# Recognition of a soybean PORR domain by a helical minibinder

The starting design is a 66-residue minibinder that rests its second and third helices against a PORR domain-containing protein from Glycine subgen. Soja. All structures and binding effects described here are model predictions and should not be taken as experimental findings.

Target sequence: MLNTRVDKLHTKVLFMQELGFLYEKALRACARLPAIFGYDVENNLWPKFVYLVKEMERDLEELNRFPQYFGFSLKERIVPRHLHLKERGVRIPLNRMLMWGNEKFYAKWK

Starting binder: MKVRSAEELMALLTEDQKELLFKLQKRNSPQSRRAFFNYLRHRFGFSPEEARSLMEKFSELIKESQ

In silico complex, binder last:
Amino acid sequence: MLNTRVDKLHTKVLFMQELGFLYEKALRACARLPAIFGYDVENNLWPKFVYLVKEMERDLEELNRFPQYFGFSLKERIVPRHLHLKERGVRIPLNRMLMWGNEKFYAKWK
Amino acid sequence: MKVRSAEELMALLTEDQKELLFKLQKRNSPQSRRAFFNYLRHRFGFSPEEARSLMEKFSELIKESQ
């Protein structure tokens, strides 16, 4: 009988490797975002990766420093904040873009 | 021992997939190159030689567009 927890870890480590993470960093990223085991790869994680590369045009190295990126809602936080900063010609690190609550973020980047 | 040509491999990609791969190749960082290679290997089952060949083709296309 397969161990479902081990299978989920393996699947998420493979996903991180598809993003160019070396194996050790993929393990560490999964450990830093335990909620990742509850996220669907094709309908949740992959769209976030695609948006980062295609729309935000960010270096994948930023995911090494901030794997928590995948823990944020694409529709409710990532997209609206990216567009807001883009309108203002601003580019900031992902953690400063995403960690703040809405009130603080939008007050800062009026 | 048949290795598919870069043109044959390119024909297997959707336009959305090509756009993603172009963005990764333009970045040309160590991590983006690994992401490109691993994407082809894992998602398409391309051989290492086929993946490298397609990466070279994308590099050529980028140079031609600049």

On helix 2, Leu20 sits among the target's Trp46, Phe49, Val53 and Lys54, while Glu19, Lys23 and Arg27 form salt bridges to its Lys54, Glu57 and Asp59, respectively. On helix 3, Gln31, Arg34 and Asn38 hydrogen-bond to the target backbone, Tyr39 contacts target Trp46, and Arg43 pairs with target Glu18 and Glu42.

Each trial is compared with the parent sequence, the best design up to that point. Mutations always refer to the binder.

## Trial 1: L20D+H42A

L20D+H42A is predicted to impair binding severely. The variant cannot be placed reliably on the target. Aspartate brings charge to a position surrounded by target Trp46, Phe49 and Val53, probably at a high cost in desolvation, although removing His42 from target Glu18 may also contribute.

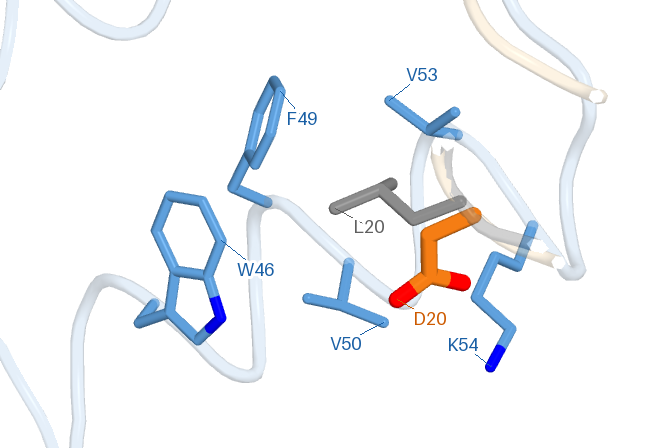
L20D overlaid on the parent's pose near target Trp46, Phe49 and Val53, with the old side chain gray, the new one orange and target residues blue. In every panel, a dashed line is a polar contact in that particular model; the description keeps to bonds found in a majority of the models.

## Trial 2: R27M+N38E+H42F

R27M+N38E+H42F is a much poorer predicted binder, and its pose is uncertain. Methionine cannot reproduce Arg27's salt bridge to target Asp59. Asn38 bonded to the backbone of target Gln17 and His42 touched Glu18, so their replacements may disturb that acidic patch.

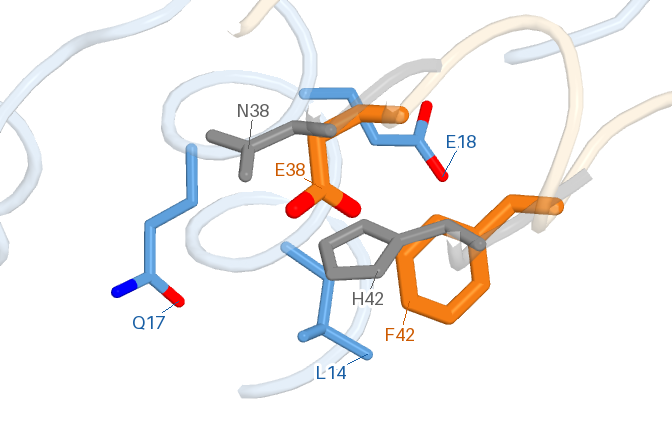
H42F and N38E with target Leu14, Gln17 and Glu18.

## Trial 3: E19Q+R27D

By the score, E19Q+R27D is inferior. Gln19 gives up the salt bridge to target Lys54 and only grazes it, while Asp27 puts a negative charge beside target Asp59, where arginine was attracted. Both changes plausibly hurt, despite a new contact between Asn38 and target Glu18.

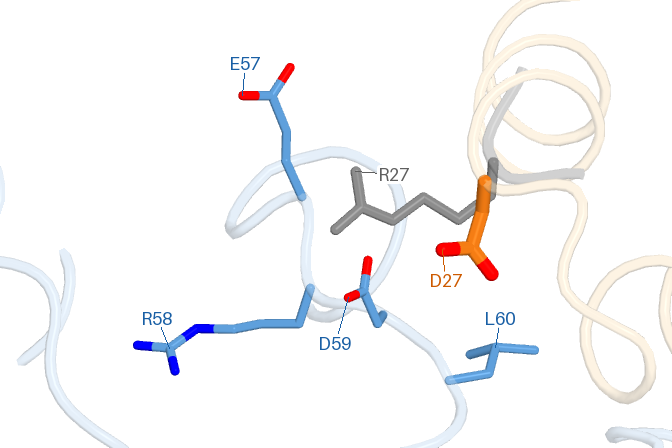
R27D with target Glu57, Arg58, Asp59 and Leu60.

## Trial 4: R27Q+F44A+K57L

R27Q+F44A+K57L is predicted to improve binding and becomes the parent sequence. Gln27 still lies against target Asp59 but trades the salt bridge for hydrogen bonds to the backbone of Arg58 and Leu60. An amide, both donor and acceptor, seems suited to this loop edge, though its effect is not isolated. Positions 44 and 57 make no persistent target contact, and Asn38 takes over from His42 in resting against target Glu18.

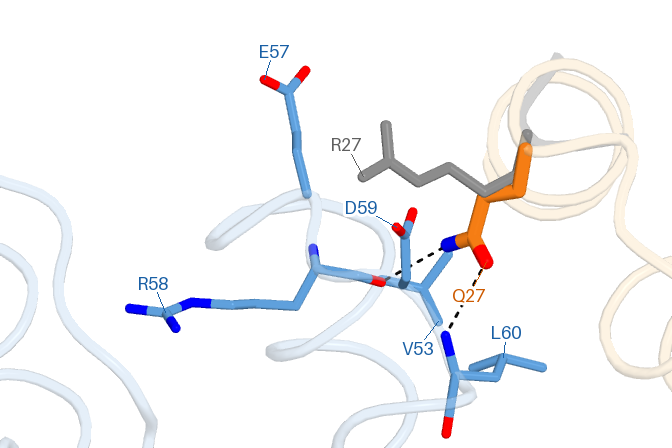
R27Q with target Arg58, Asp59 and Leu60.

## Trial 5: Y39F+L40A

Y39F+L40A is superior by the score, and both mutations are carried forward. Phe39 meets target Trp46 as tyrosine did, suggesting that the hydroxyl is dispensable. Position 40, also on helix 3, stays clear of the target. The contacts do not account for the gain.

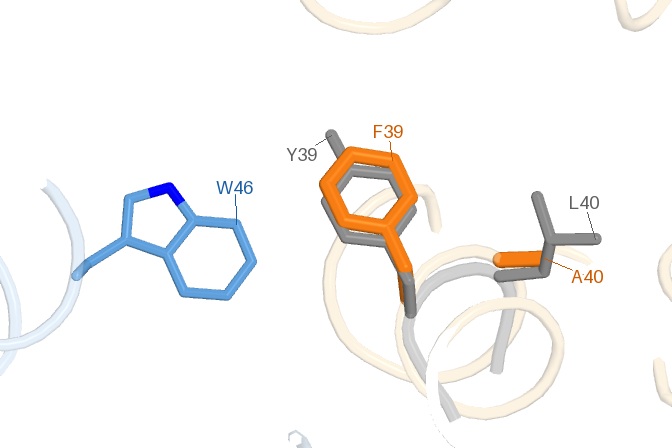
Y39F and L40A with target Trp46.

## Trial 6: S29T+R41V

S29T+R41V leaves predicted binding essentially unchanged and is not adopted. Neither loop position 29 nor position 41 on helix 3 engages the target steadily before or after, consistent with the neutral result.

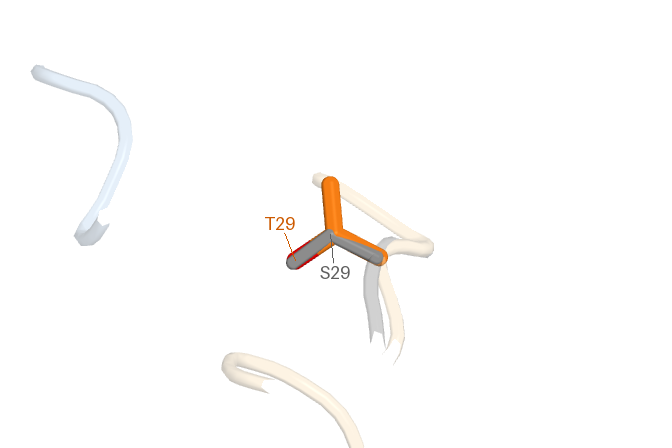
S29T, with no target residue near enough to show.

## Trial 7: H42I+I62V

H42I+I62V gives a better predicted binder, which becomes the parent sequence. Ile42 only brushes target Glu18, as histidine did, and position 62 on helix 4 makes no lasting target contact. The interface offers no evident explanation.

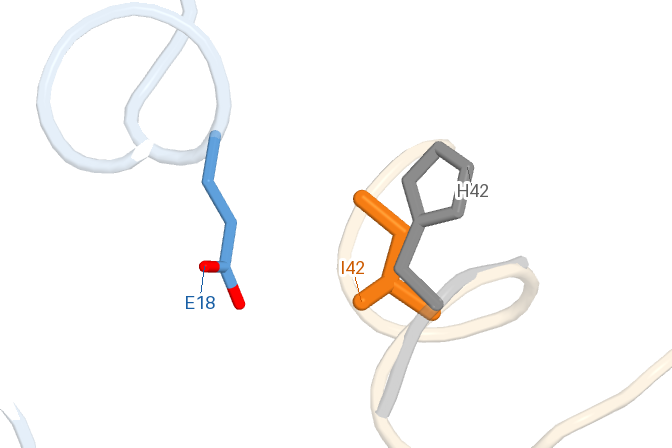
H42I with target Glu18.

## Trial 8: L20A+R34G

L20A+R34G is far inferior by the score, with no dependable binding mode. Alanine is probably too small to fill Leu20's place against target Trp46, Phe49 and Val53. Glycine removes the side chain that bonded to the backbone of target Gly20 and lay against Leu22, and it may also loosen helix 3.

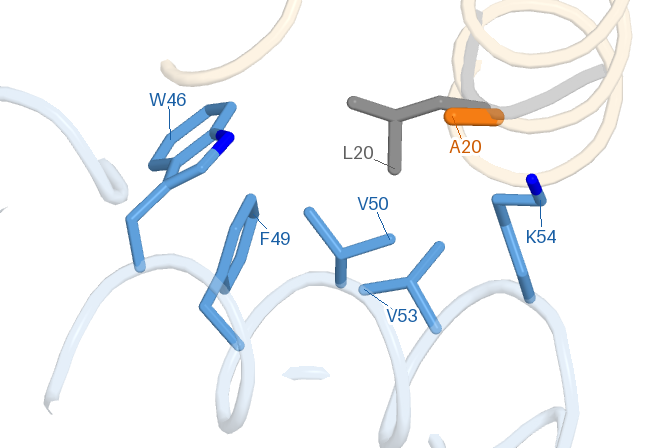
L20A overlaid on the parent's pose near target Trp46, Phe49, Val53 and Lys54.

## Trial 9: E19A+Q27E+R43K

Predicted binding is greatly impaired by E19A+Q27E+R43K. Ala19 still touches target Lys54. Glu27 keeps the backbone bond to target Leu60 but loses that to Arg58 and brings like charge near Asp59. Lys43 retains target Glu42 and Trp46 but not Glu18, perhaps because it lacks arginine's broad guanidinium group. Ile42 settles against target Glu18, while Leu20 loses target Lys54 and Gln31 its bond to target Asn64.

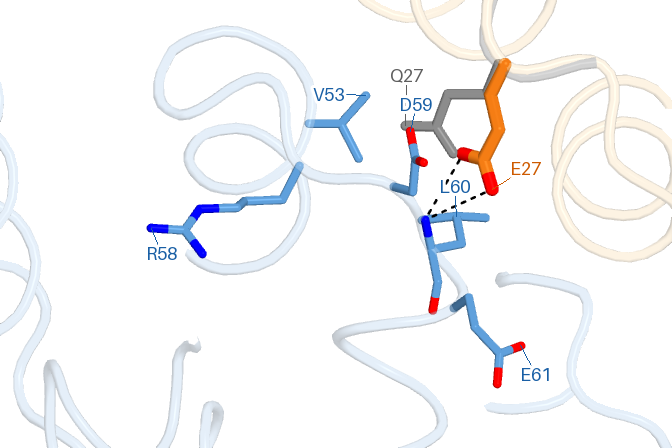
Q27E with target Arg58, Asp59 and Leu60.

## Trial 10: K23E+R43N

K23E+R43N yields a much poorer predicted binder. Lys23 paired with target Glu57 and bonded to the Lys54 backbone; glutamate does neither and faces a like charge. The short, neutral Asn43 loses the salt bridges to target Glu18 and Glu42 and scarcely reaches Trp46. Charge complementarity appears to suffer on both helices.

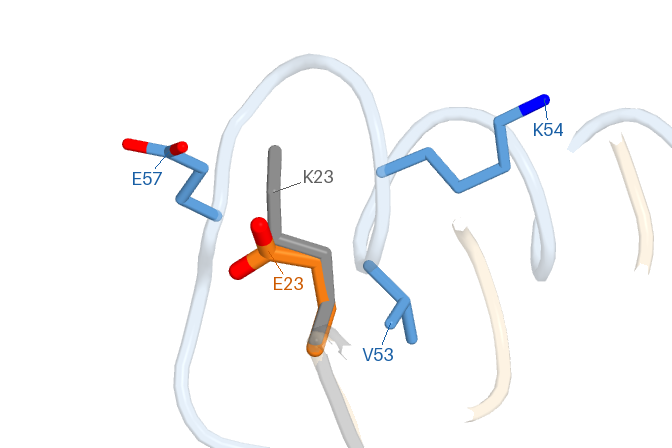
K23E with target Val53, Lys54 and Glu57.

## Trial 11: E19D+E64A

E19D+E64A scores about level with the parent sequence, which is retained. Asp19 contacts target Lys54 just as glutamate does, so the shorter acid seems sufficient. Position 64 has no stable target contact in either form.

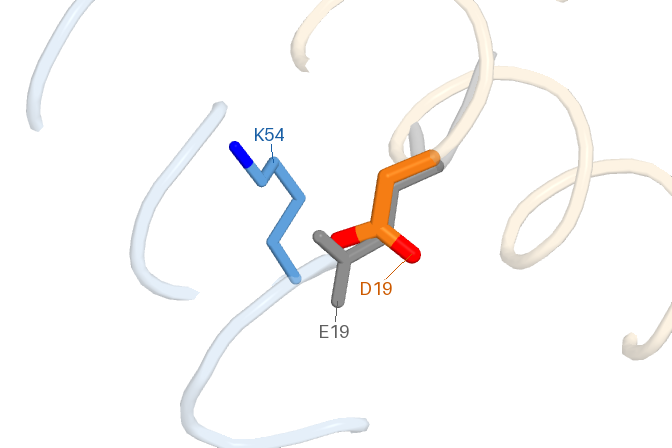
E19D with target Lys54.

## Trial 12: D16L+R43M

D16L+R43M is predicted to impair binding sharply, leaving the complex ill defined. In the parent sequence, Asp16 on helix 2 forms a salt bridge with target Lys54, and Arg43 pairs with target Glu18 and Glu42. The nonpolar replacements cannot supply these attractions, a likely cause of the decline.

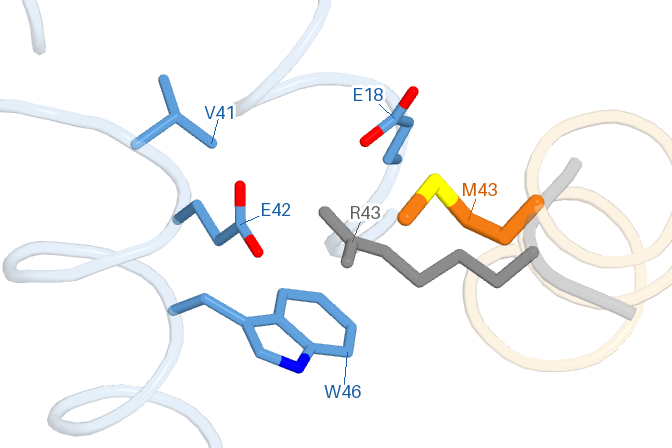
R43M with target Glu18, Glu42 and Trp46.

## Trial 13: D16N+N38Y+R43E

The score places D16N+N38Y+R43E far below the parent sequence. No reliable pose emerges. Asn16 lacks the charge that paired with target Lys54, bulky Tyr38 replaces the amide bonded to the backbone of target Gln17, and Glu43 would probably be repelled by target Glu18 and Glu42.

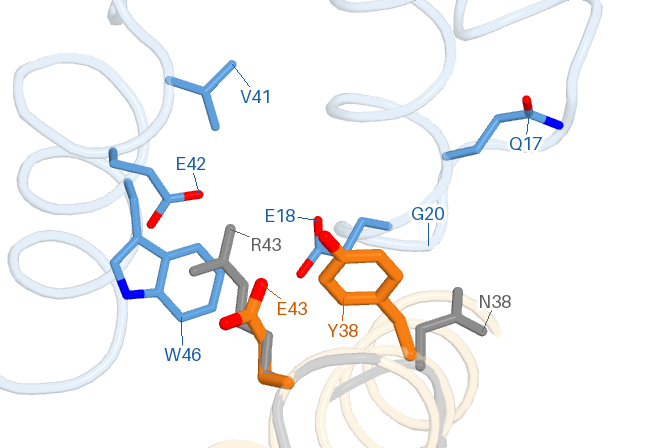
N38Y and R43E overlaid on the parent's pose near target Gln17, Glu18, Glu42 and Trp46.

## Trial 14: L20E+S32Q+N38F

L20E+S32Q+N38F is a far poorer predicted binder whose placement remains unresolved. Glu20, like aspartate earlier, would carry charge into the target's hydrophobic patch. The Phe38 ring cannot replace the hydrogen bond to target Gln17. Ser32 only skimmed target Leu60, so the effect of lengthening it is unclear.

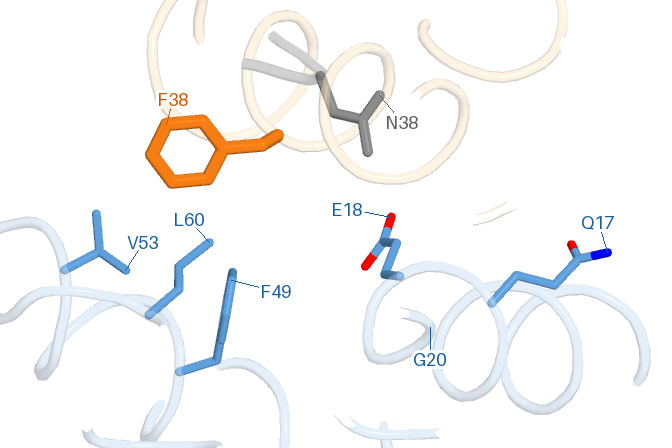
N38F with target Gln17, Glu18 and Gly20.

## Trial 15: R34A+F39T

R34A+F39T is predicted to impair binding greatly. Ala34 loses the bond to the backbone of target Gly20 and the contact with Leu22, coming only loosely near Glu18 and Gly20. Thr39 still meets target Trp46, presumably with less surface than an aromatic ring. Leu20 also slips from target Lys54, and Arg43 sits less snugly against target Glu18.

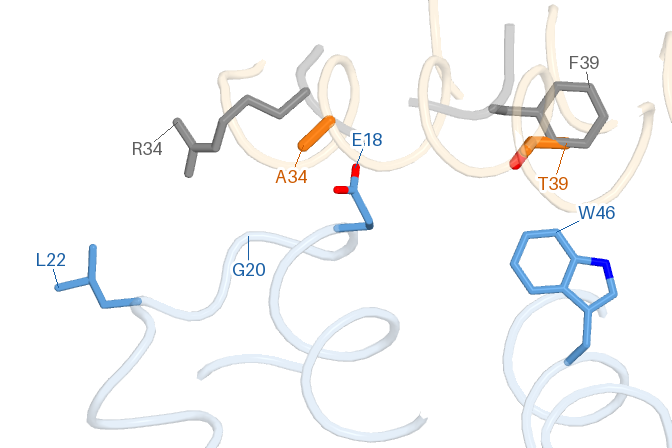
R34A and F39T with target Glu18, Gly20, Leu22 and Trp46.

## Trial 16: K23Y+Q27M

K23Y+Q27M is much inferior by the score. Tyr23 lies against target Val53, Lys54 and Glu57, and Met27 against Val53, Asp59 and Leu60, but their predecessors' salt bridge and backbone hydrogen bonds are gone. Ile42 gains contact with target Glu18, while Leu20 and Leu24 lose target Lys54 and Leu60, respectively. Nonpolar contact appears a poor substitute for polar pairing here.

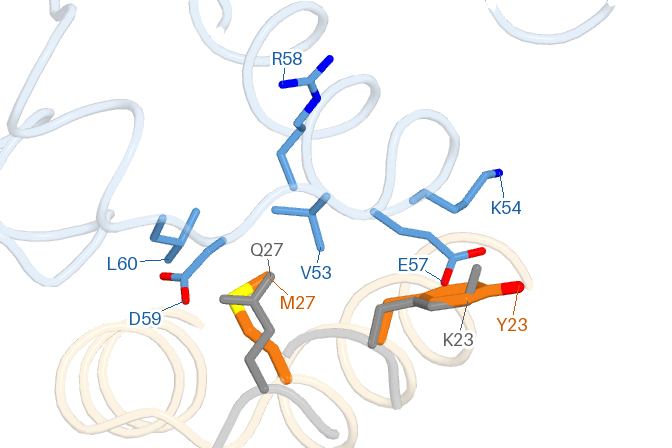
Q27M and K23Y with target Val53, Lys54, Glu57, Asp59 and Leu60.

## The resulting design

The best design, from trial 7, carries R27Q+Y39F+L40A+H42I+F44A+K57L+I62V. It is a far better predicted binder than the starting design, and its interface is modelled with confidence.

Final binder: MKVRSAEELMALLTEDQKELLFKLQKQNSPQSRRAFFNFARIRAGFSPEEARSLMELFSELVKESQ

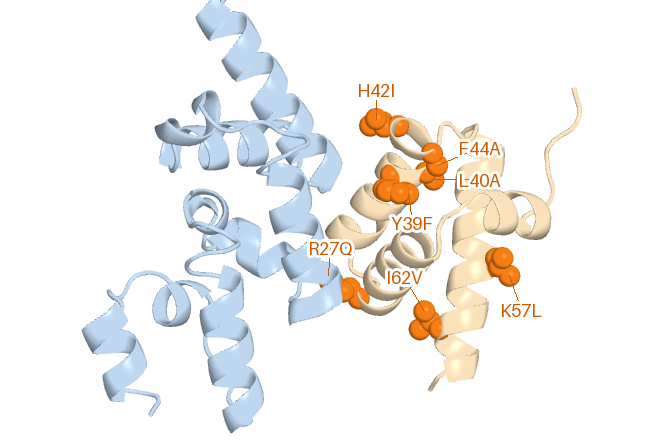
The final complex, with the target pale blue, the binder pale orange and side chains that differ from the start as orange spheres.

## What the target asks of a binder

Because every trial combines mutations, preferences at single positions are inferences. The predictions favor a hydrophobic center: Leu20 against target Trp46, Phe49 and Val53, supported by Leu24 on target Val53 and Leu60, Ala35 on target Leu19, and an aromatic residue at 39 on target Trp46.

Around it, they favor complementary charges, with Asp16 facing target Lys54, Lys23 facing Glu57, and Arg43 spanning Glu18 and Glu42. Position 19 accepts either acid. They also favor side chains that hydrogen-bond to the target backbone: Gln27 to Arg58 and Leu60, Gln31 to Leu19, Arg34 to Gly20, and Asn38 to Gln17.

The changes to avoid, on these predictions, are shrinking or charging Leu20, placing acids at 23, 27 or 43, neutralizing Asp16, truncating Arg34, replacing Arg43 even with lysine, and exchanging the polar side chains at 23, 27 or 38 for aromatic or nonpolar ones.